The starting design is a 64-residue minibinder that lays its N-terminal loop along a strand of its target, a DUF4258 domain-containing protein from Rhodospirillales, and rests two helices on the neighboring surface.

Target sequence: MVDPKIFQRPVDLGRDLLRTDEAERVIRQRAADTKNVEFRLHAFDRMEEREEQEALNTEDALDILRTGFVLAAPEKARNGWKCKVVKNILGNRDAGVVTIILTDSGALRILTVEWEDW

Starting binder: DDFFGAAQADSDEARIRRFAAAFQANREKLLSGSSRRLRYFFDFLYIQFPDEAQRRRFFEILAE

Structure prediction before any mutation:
């Protein structure tokens, strides 16, 4: 039997490169506790109702962070790593959350929540 | 200042007070646009503070 934790090395956020799988793991770990999650005021501006679909809400944003995927390389920012997490929601359309993994705290800051284009 | 959250606060009271301060600091922006921003702020508050007593405490602090 292989202990899953043997394959999960600690993520070093101070390096010049953060892999998509590392970012995904950190985001999922932080988002598991809602106390770690912060929203930017303008993150709400893109959570619009579509004519034939319900609008994305804060529960959807958390679900995306907890179970979604980081497909594009994280970008180094002044205070952390800017990442986009995507997930297929409602069985027919992708949604995304742009977030910052902060390097000086355990927080996860949500910058934008939006439906993805086809 | 534009972020809503209280990651790494020392206590539930400290977390609640930081949310109240964030609301007060952003009151104009939250109230001046569509009702969408206000709705999402309170949805987030409910997610962060599922205990009704904590939410009552939030409103008490706003009234101080």
């Amino acid at each position: 039997m292989v202990d899953p934790k043997i394959f999960q090395r600690p993520v070093d956020l101070g390096r010049d490169l953060l892999r998509t799988d590392e970012a995904e793991r950190v985001i999922r770990q932080r988002a598991a506790d809602t106390k770690n999650v912060e929203f930017r005021l303008h993150a709400f501006d893109r959570m619009e109702e579509r004519e034939e679909q319900e609008a994305l809400n804060t529960e959807d944003a958390l679900d995306i962070l907890r179970t979604g995927f980081v497909l594009a390389a994280p970008e180094k920012a002044r205070n952390g790593w800017k990442c986009k997490v995507v997930k297929n929601i409602l069985g027919n359309r992708d949604a995304g959350v742009v977030t910052i993994i902060l390097t000086d705290s355990g927080a996860l800051r949500i910058l934008t929540v939006e439906w993805e284009d086809w | 200042d534009d972020f809503f959250g209280a990651a790494q606060a020392d206590s539930d009271e400290a977390r609640i007070r930081r949310f109240a301060a964030a609301f007060q600091a952003n009151r104009e922006k939250l109230l001046s646009g569509s009702s969408r921003r206000l709705r999402y702020f309170f949805d987030f508050l409910y997610i962060q503070f599922p205990d009704e007593a904590q939410r009552r405490r939030f409103f008490e602090i706003l009234a101080e």

All structures and binding outcomes described here are computed predictions, and none comes from an experiment.

The binder's D2 and F4 form backbone hydrogen bonds with target L41 and F39, respectively. Its first helix leans on target K35 and L41. Its second sets Y40, F44 and I47 on a largely hydrophobic patch that includes target V37, F39, F44 and M47, while R36 and R37 pair with target E48 and D45. Each variant is compared with the best design so far, called the template. Residues not marked as the target's belong to the binder.

R36L replaces the second-helix arginine that forms a salt bridge with target E48. The predicted effect is strongly detrimental. No reliable binding pose emerges, plausibly because leucine offers nothing polar to an acidic part of the target.

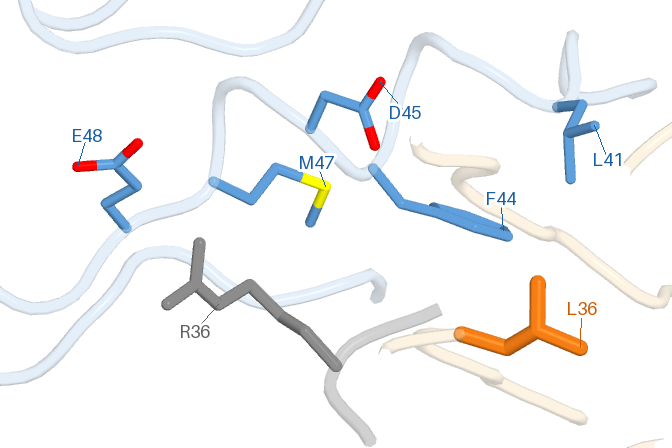
R36L is overlaid on the template's pose, with the old side chain in gray, the new one in orange, and target residues including D45 and E48 in blue. Each close-up shows one of several predicted models, with close polar atoms joined by dashes; the text counts only contacts that most of the models share.

A7I and R36E together enlarge a loop alanine lying against target N36 and A107 and reverse the charge facing target E48. The pair is predicted to disfavor binding. I7 finds no stable partner, E36 touches target E48 without a salt bridge, and F4 and Y40 lose contact with target F44 and M47, respectively. The penalty is milder than for R36L, so polarity at position 36 may matter as well as charge.

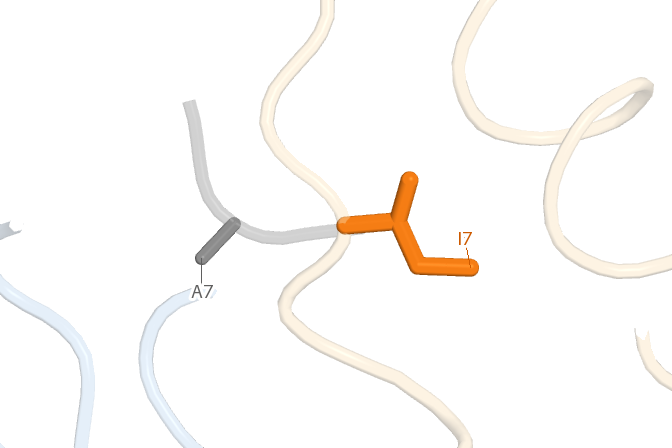
A7I is shown with the old binder laid onto the new pose and no target residue near enough to draw.

D2H alters the residue whose backbone bonds to target L41, and the accompanying R15Y removes a positive charge beside target K35. Weaker binding is computed. The binder cannot be placed with confidence, and neither mutation can be singled out as the cause.

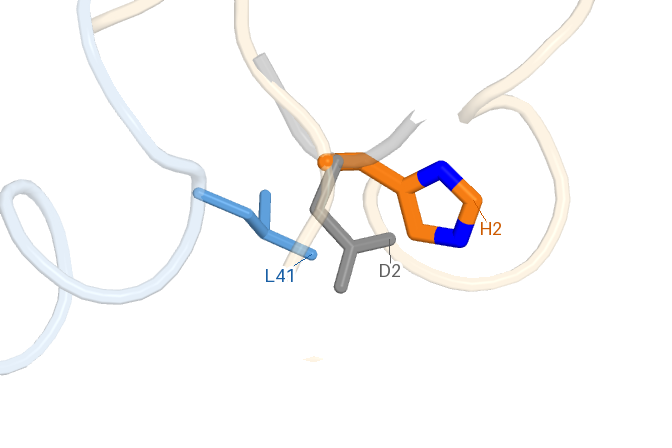
D2H is shown beside target L41.

R15K keeps that first-helix charge next to target K35 but shortens the side chain. The prediction rates this variant as detrimental, and its pose is uncertain. Since both variants lacking R15 fall behind, arginine's reach or its flat guanidinium group may be useful despite the nearby like charge.

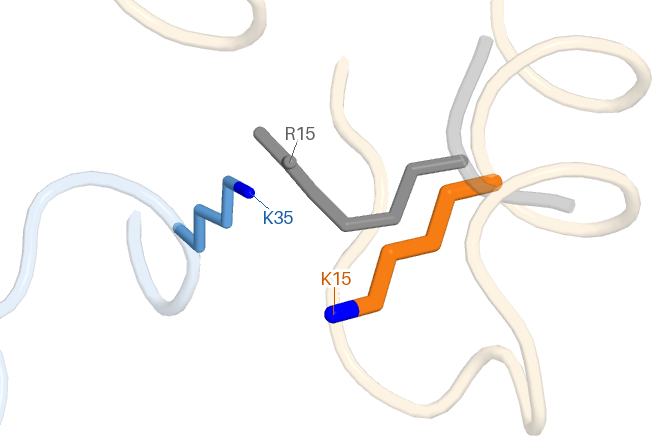
R15K is shown beside target K35.

R37Y puts an aromatic ring in place of the second-helix arginine paired with target D45. Its modelled influence on binding is about neutral, and the template is retained. Y37 hydrogen-bonds to target D45 and lies against target L41 and F44. Meanwhile D1 gains a salt bridge to target R40, and D2 loses its backbone bond. The gains and losses appear to cancel.

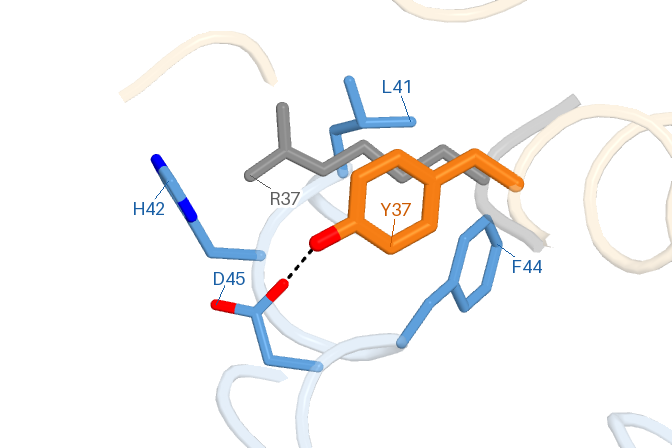
R37Y is shown among target L41, H42, F44 and D45.

F41Y and F44Y add hydroxyls to two second-helix rings, the first grazing target F44 and the second resting on target V37 and F39. Computed binding is weaker. Y41 now presses against target F44, Y44 hydrogen-bonds to the backbone of target V37, and the A7 backbone bonds to target E38. These added contacts do not explain the decline, although burying hydroxyls may cost more than it returns.

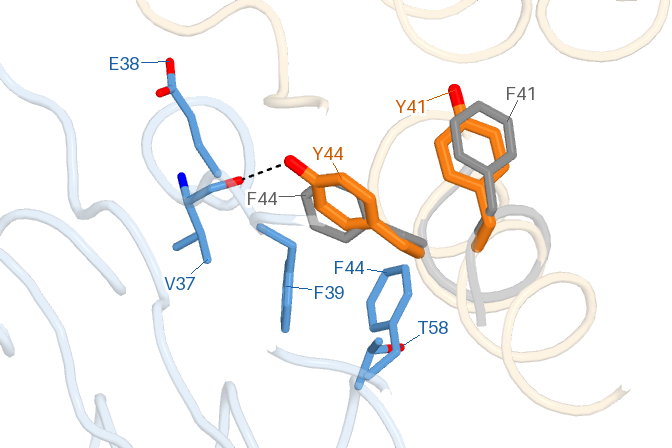
F41Y and F44Y are shown with target V37, F39 and F44.

F41K introduces a charge where the ring only brushes target F44. The predicted verdict is severely detrimental, with no dependable pose. Because F41 makes so little target contact, its role may be to support the binder's own hydrophobic packing.

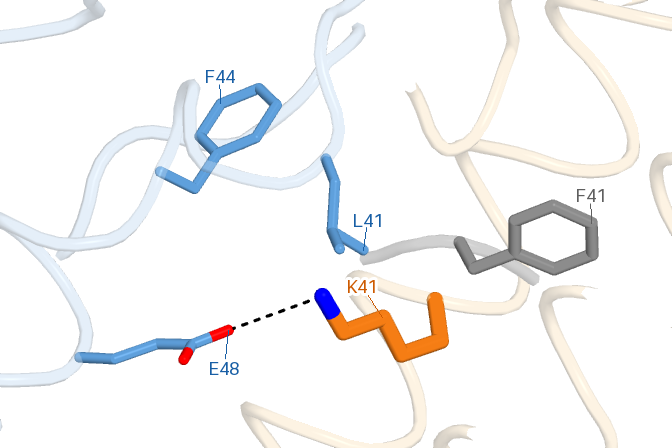
F41K is shown near target L41, F44 and E48.

F44K makes the same exchange at the ring covering target V37 and F39. This mutation is expected to disfavor binding strongly. No convincing complex forms in the model, probably because lysine brings a charge onto a nonpolar surface that cannot compensate for its lost water.

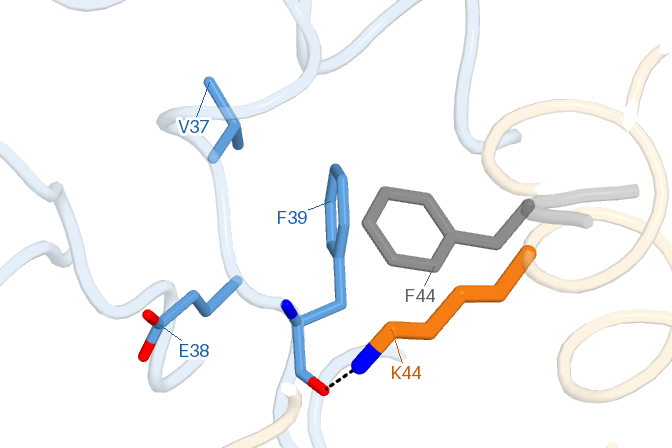
F44K is shown against target V37, E38 and F39.

F3R replaces a loop ring lying on target R40, R109 and L111, while Q48H replaces a glutamine hydrogen-bonded to the backbone of target T34. Much weaker binding is computed, and the pose is unresolved. Repulsion among arginines and loss of the hydrogen bond are both plausible causes.

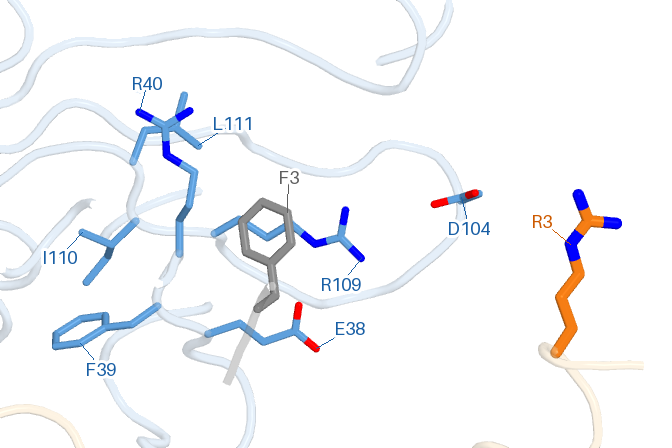
F3R is overlaid on the template's pose near target R40, R109 and L111.

A6K lengthens a loop residue that only skims target K35 and E38. The variant is predicted to be highly detrimental and has no well-defined pose. Such light contacts explain little, but the loop may lack room for a long, charged side chain.

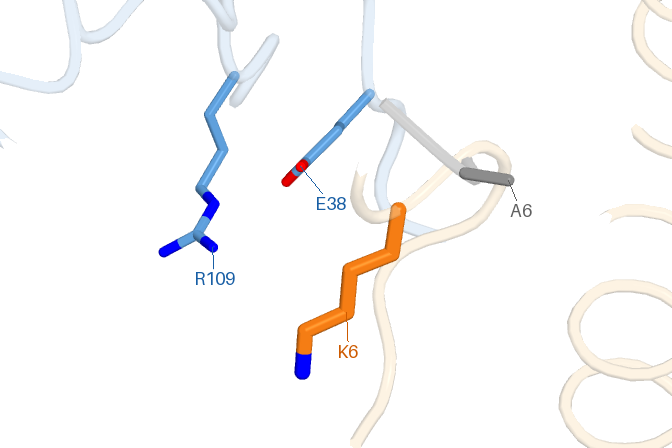
A6K is shown with target E38 and R109.

A7W adds bulk against target N36 and A107, and F44L trims the side chain over target V37 and F39. Together they disfavor binding in the prediction, leaving the binder's placement in doubt. Crowding in the loop, poorer coverage of the hydrophobic patch, or both could be responsible.

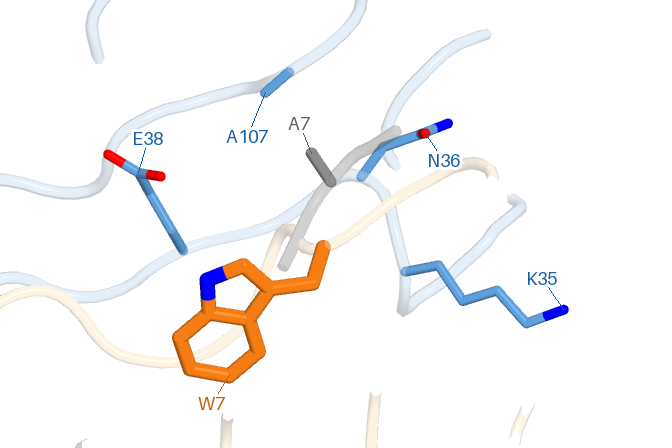
A7W is shown among target K35, N36, E38 and A107.

Q8E makes the loop residue touching target S105 acidic, while R36Y removes the charge paired with target E48. Computed binding weakens greatly, and no trustworthy pose results. This fits the other losses of R36, though E8 might also be repelled by target D104.

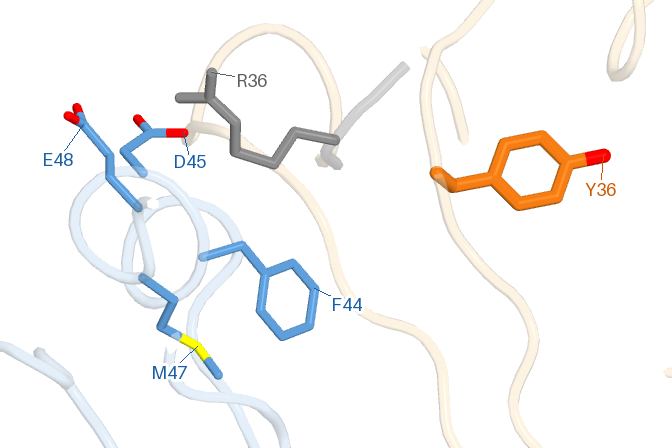
R36Y is overlaid on the template's pose near target D45, M47 and E48.

Q48R substitutes a longer, charged group for the second-helix amide bonded to the backbone of target T34. The modelled effect is sharply detrimental, and the binder finds no settled position. As the variant carrying H48 also suffers, this site probably suits glutamine's length and hydrogen-bonding geometry.

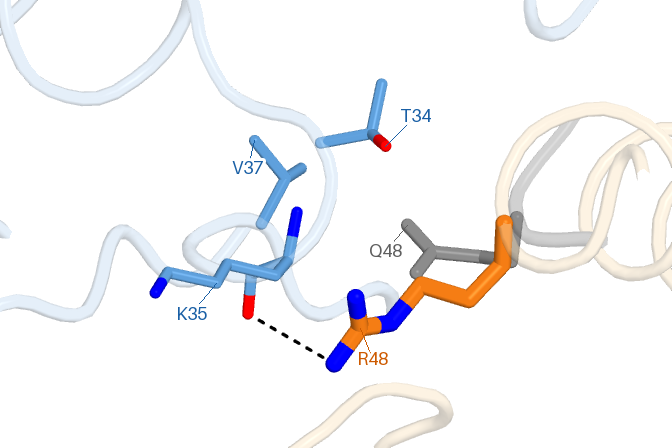
Q48R is shown with target T34, K35 and V37.

F3Y adds a hydroxyl to the ring on target R40, R109 and L111, and R37K changes the cation facing target D45. The pair is predicted to favor binding and becomes the template. Y3 contacts target E38, R40 and R109. K37 keeps the salt bridge, lies against target F44 and gains a backbone hydrogen bond with target E48. Tyrosine may suit its charged neighbors, and lysine may combine packing with charge pairing, but their contributions cannot be separated.

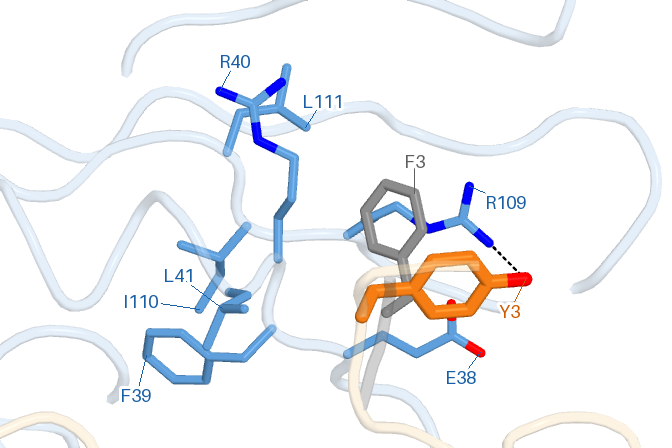
F3Y is shown with target E38, R40, R109 and L111.

D2P, made on this new template, changes a loop residue that holds target L41 only through a backbone hydrogen bond. Much tighter binding is computed, and P2 joins Y3 and K37 in the template. Proline keeps the bond, which its carbonyl can still accept, and nestles against target L41. D1 gains a salt bridge to target R40 as Y3 leaves that residue, and L30 reaches target F44. The ring probably restrains the loop in a shape that fits the target.

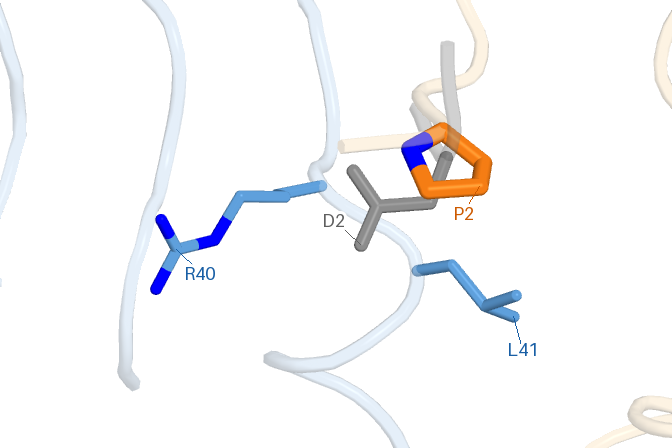
D2P is shown beside target R40 and L41.

G5L and A7I enlarge two small loop residues, one scarcely reaching target E38 and the other touching target A107. The prediction is strongly detrimental, with no credible pose. Every variant enlarging A7 has lost ground, which suggests a tight fit, but each carries a second mutation. Here the loop may also need glycine's backbone freedom.

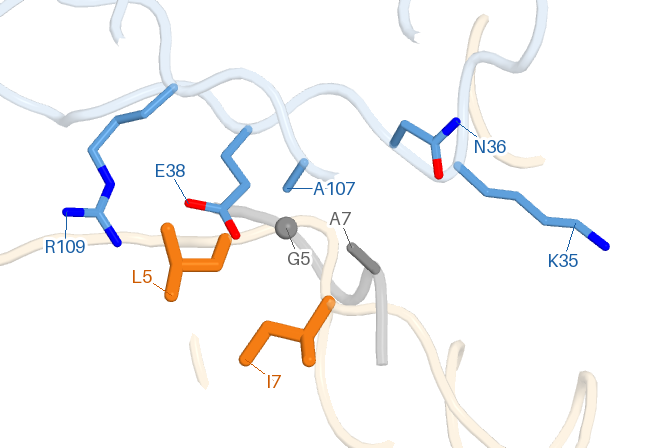
G5L and A7I are shown near target N36, E38 and A107.

P2L exchanges the proline that bonds to and rests on target L41 for a more flexible hydrophobic residue. It is predicted to disfavor binding heavily. L2 loses both interactions and merely grazes target F39, Y3 picks up target F39, R40 and L111, and L30 parts from target F44. Proline's advantage therefore seems to come from its shape and rigidity more than from hydrophobicity.

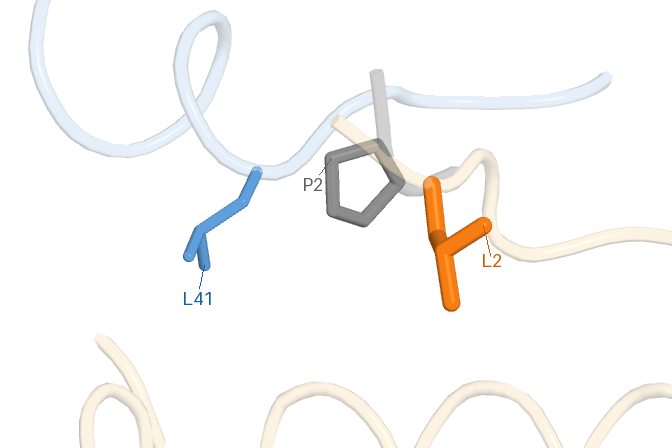
P2L is shown beside target L41.

The best design overall carries D2P, F3Y and R37K. It has a confidently modelled interface and is predicted to bind far better than the starting design.

Final binder: DPYFGAAQADSDEARIRRFAAAFQANREKLLSGSSRKLRYFFDFLYIQFPDEAQRRRFFEILAE

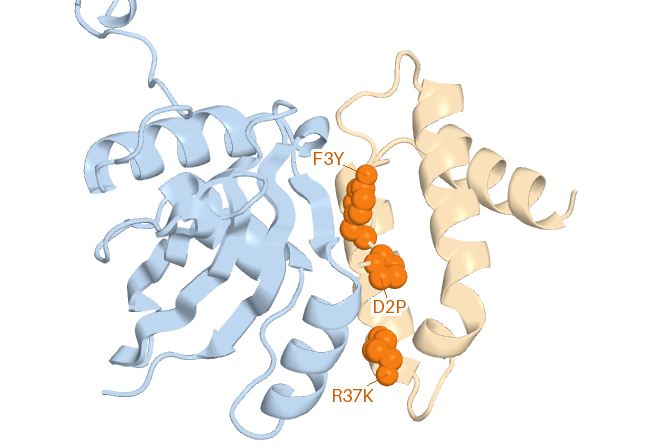
The final complex is shown with the target in pale blue, the binder in pale orange, and the side chains changed by D2P, F3Y and R37K as orange spheres.

For this target, the predictions favor a loop that makes backbone hydrogen bonds with target F39 and L41, with proline at position 2, aromatic rings at 3 and 4, and small residues at 5 through 7. On the helices, they favor keeping R15 and F41, covering the hydrophobic patch with L30, Y40, F44 and I47, and offering glutamine at 48 to the backbone of target T34 and V37. Positive side chains suit the acidic edge, where R36 pairs with target E51 in the final model and K37 with target D45 and E48, although position 37 also tolerates tyrosine. They argue against bulk in the middle of the loop, lysine at 41 or 44, hydroxyls on both of those rings, and replacement of P2, R36 or Q48.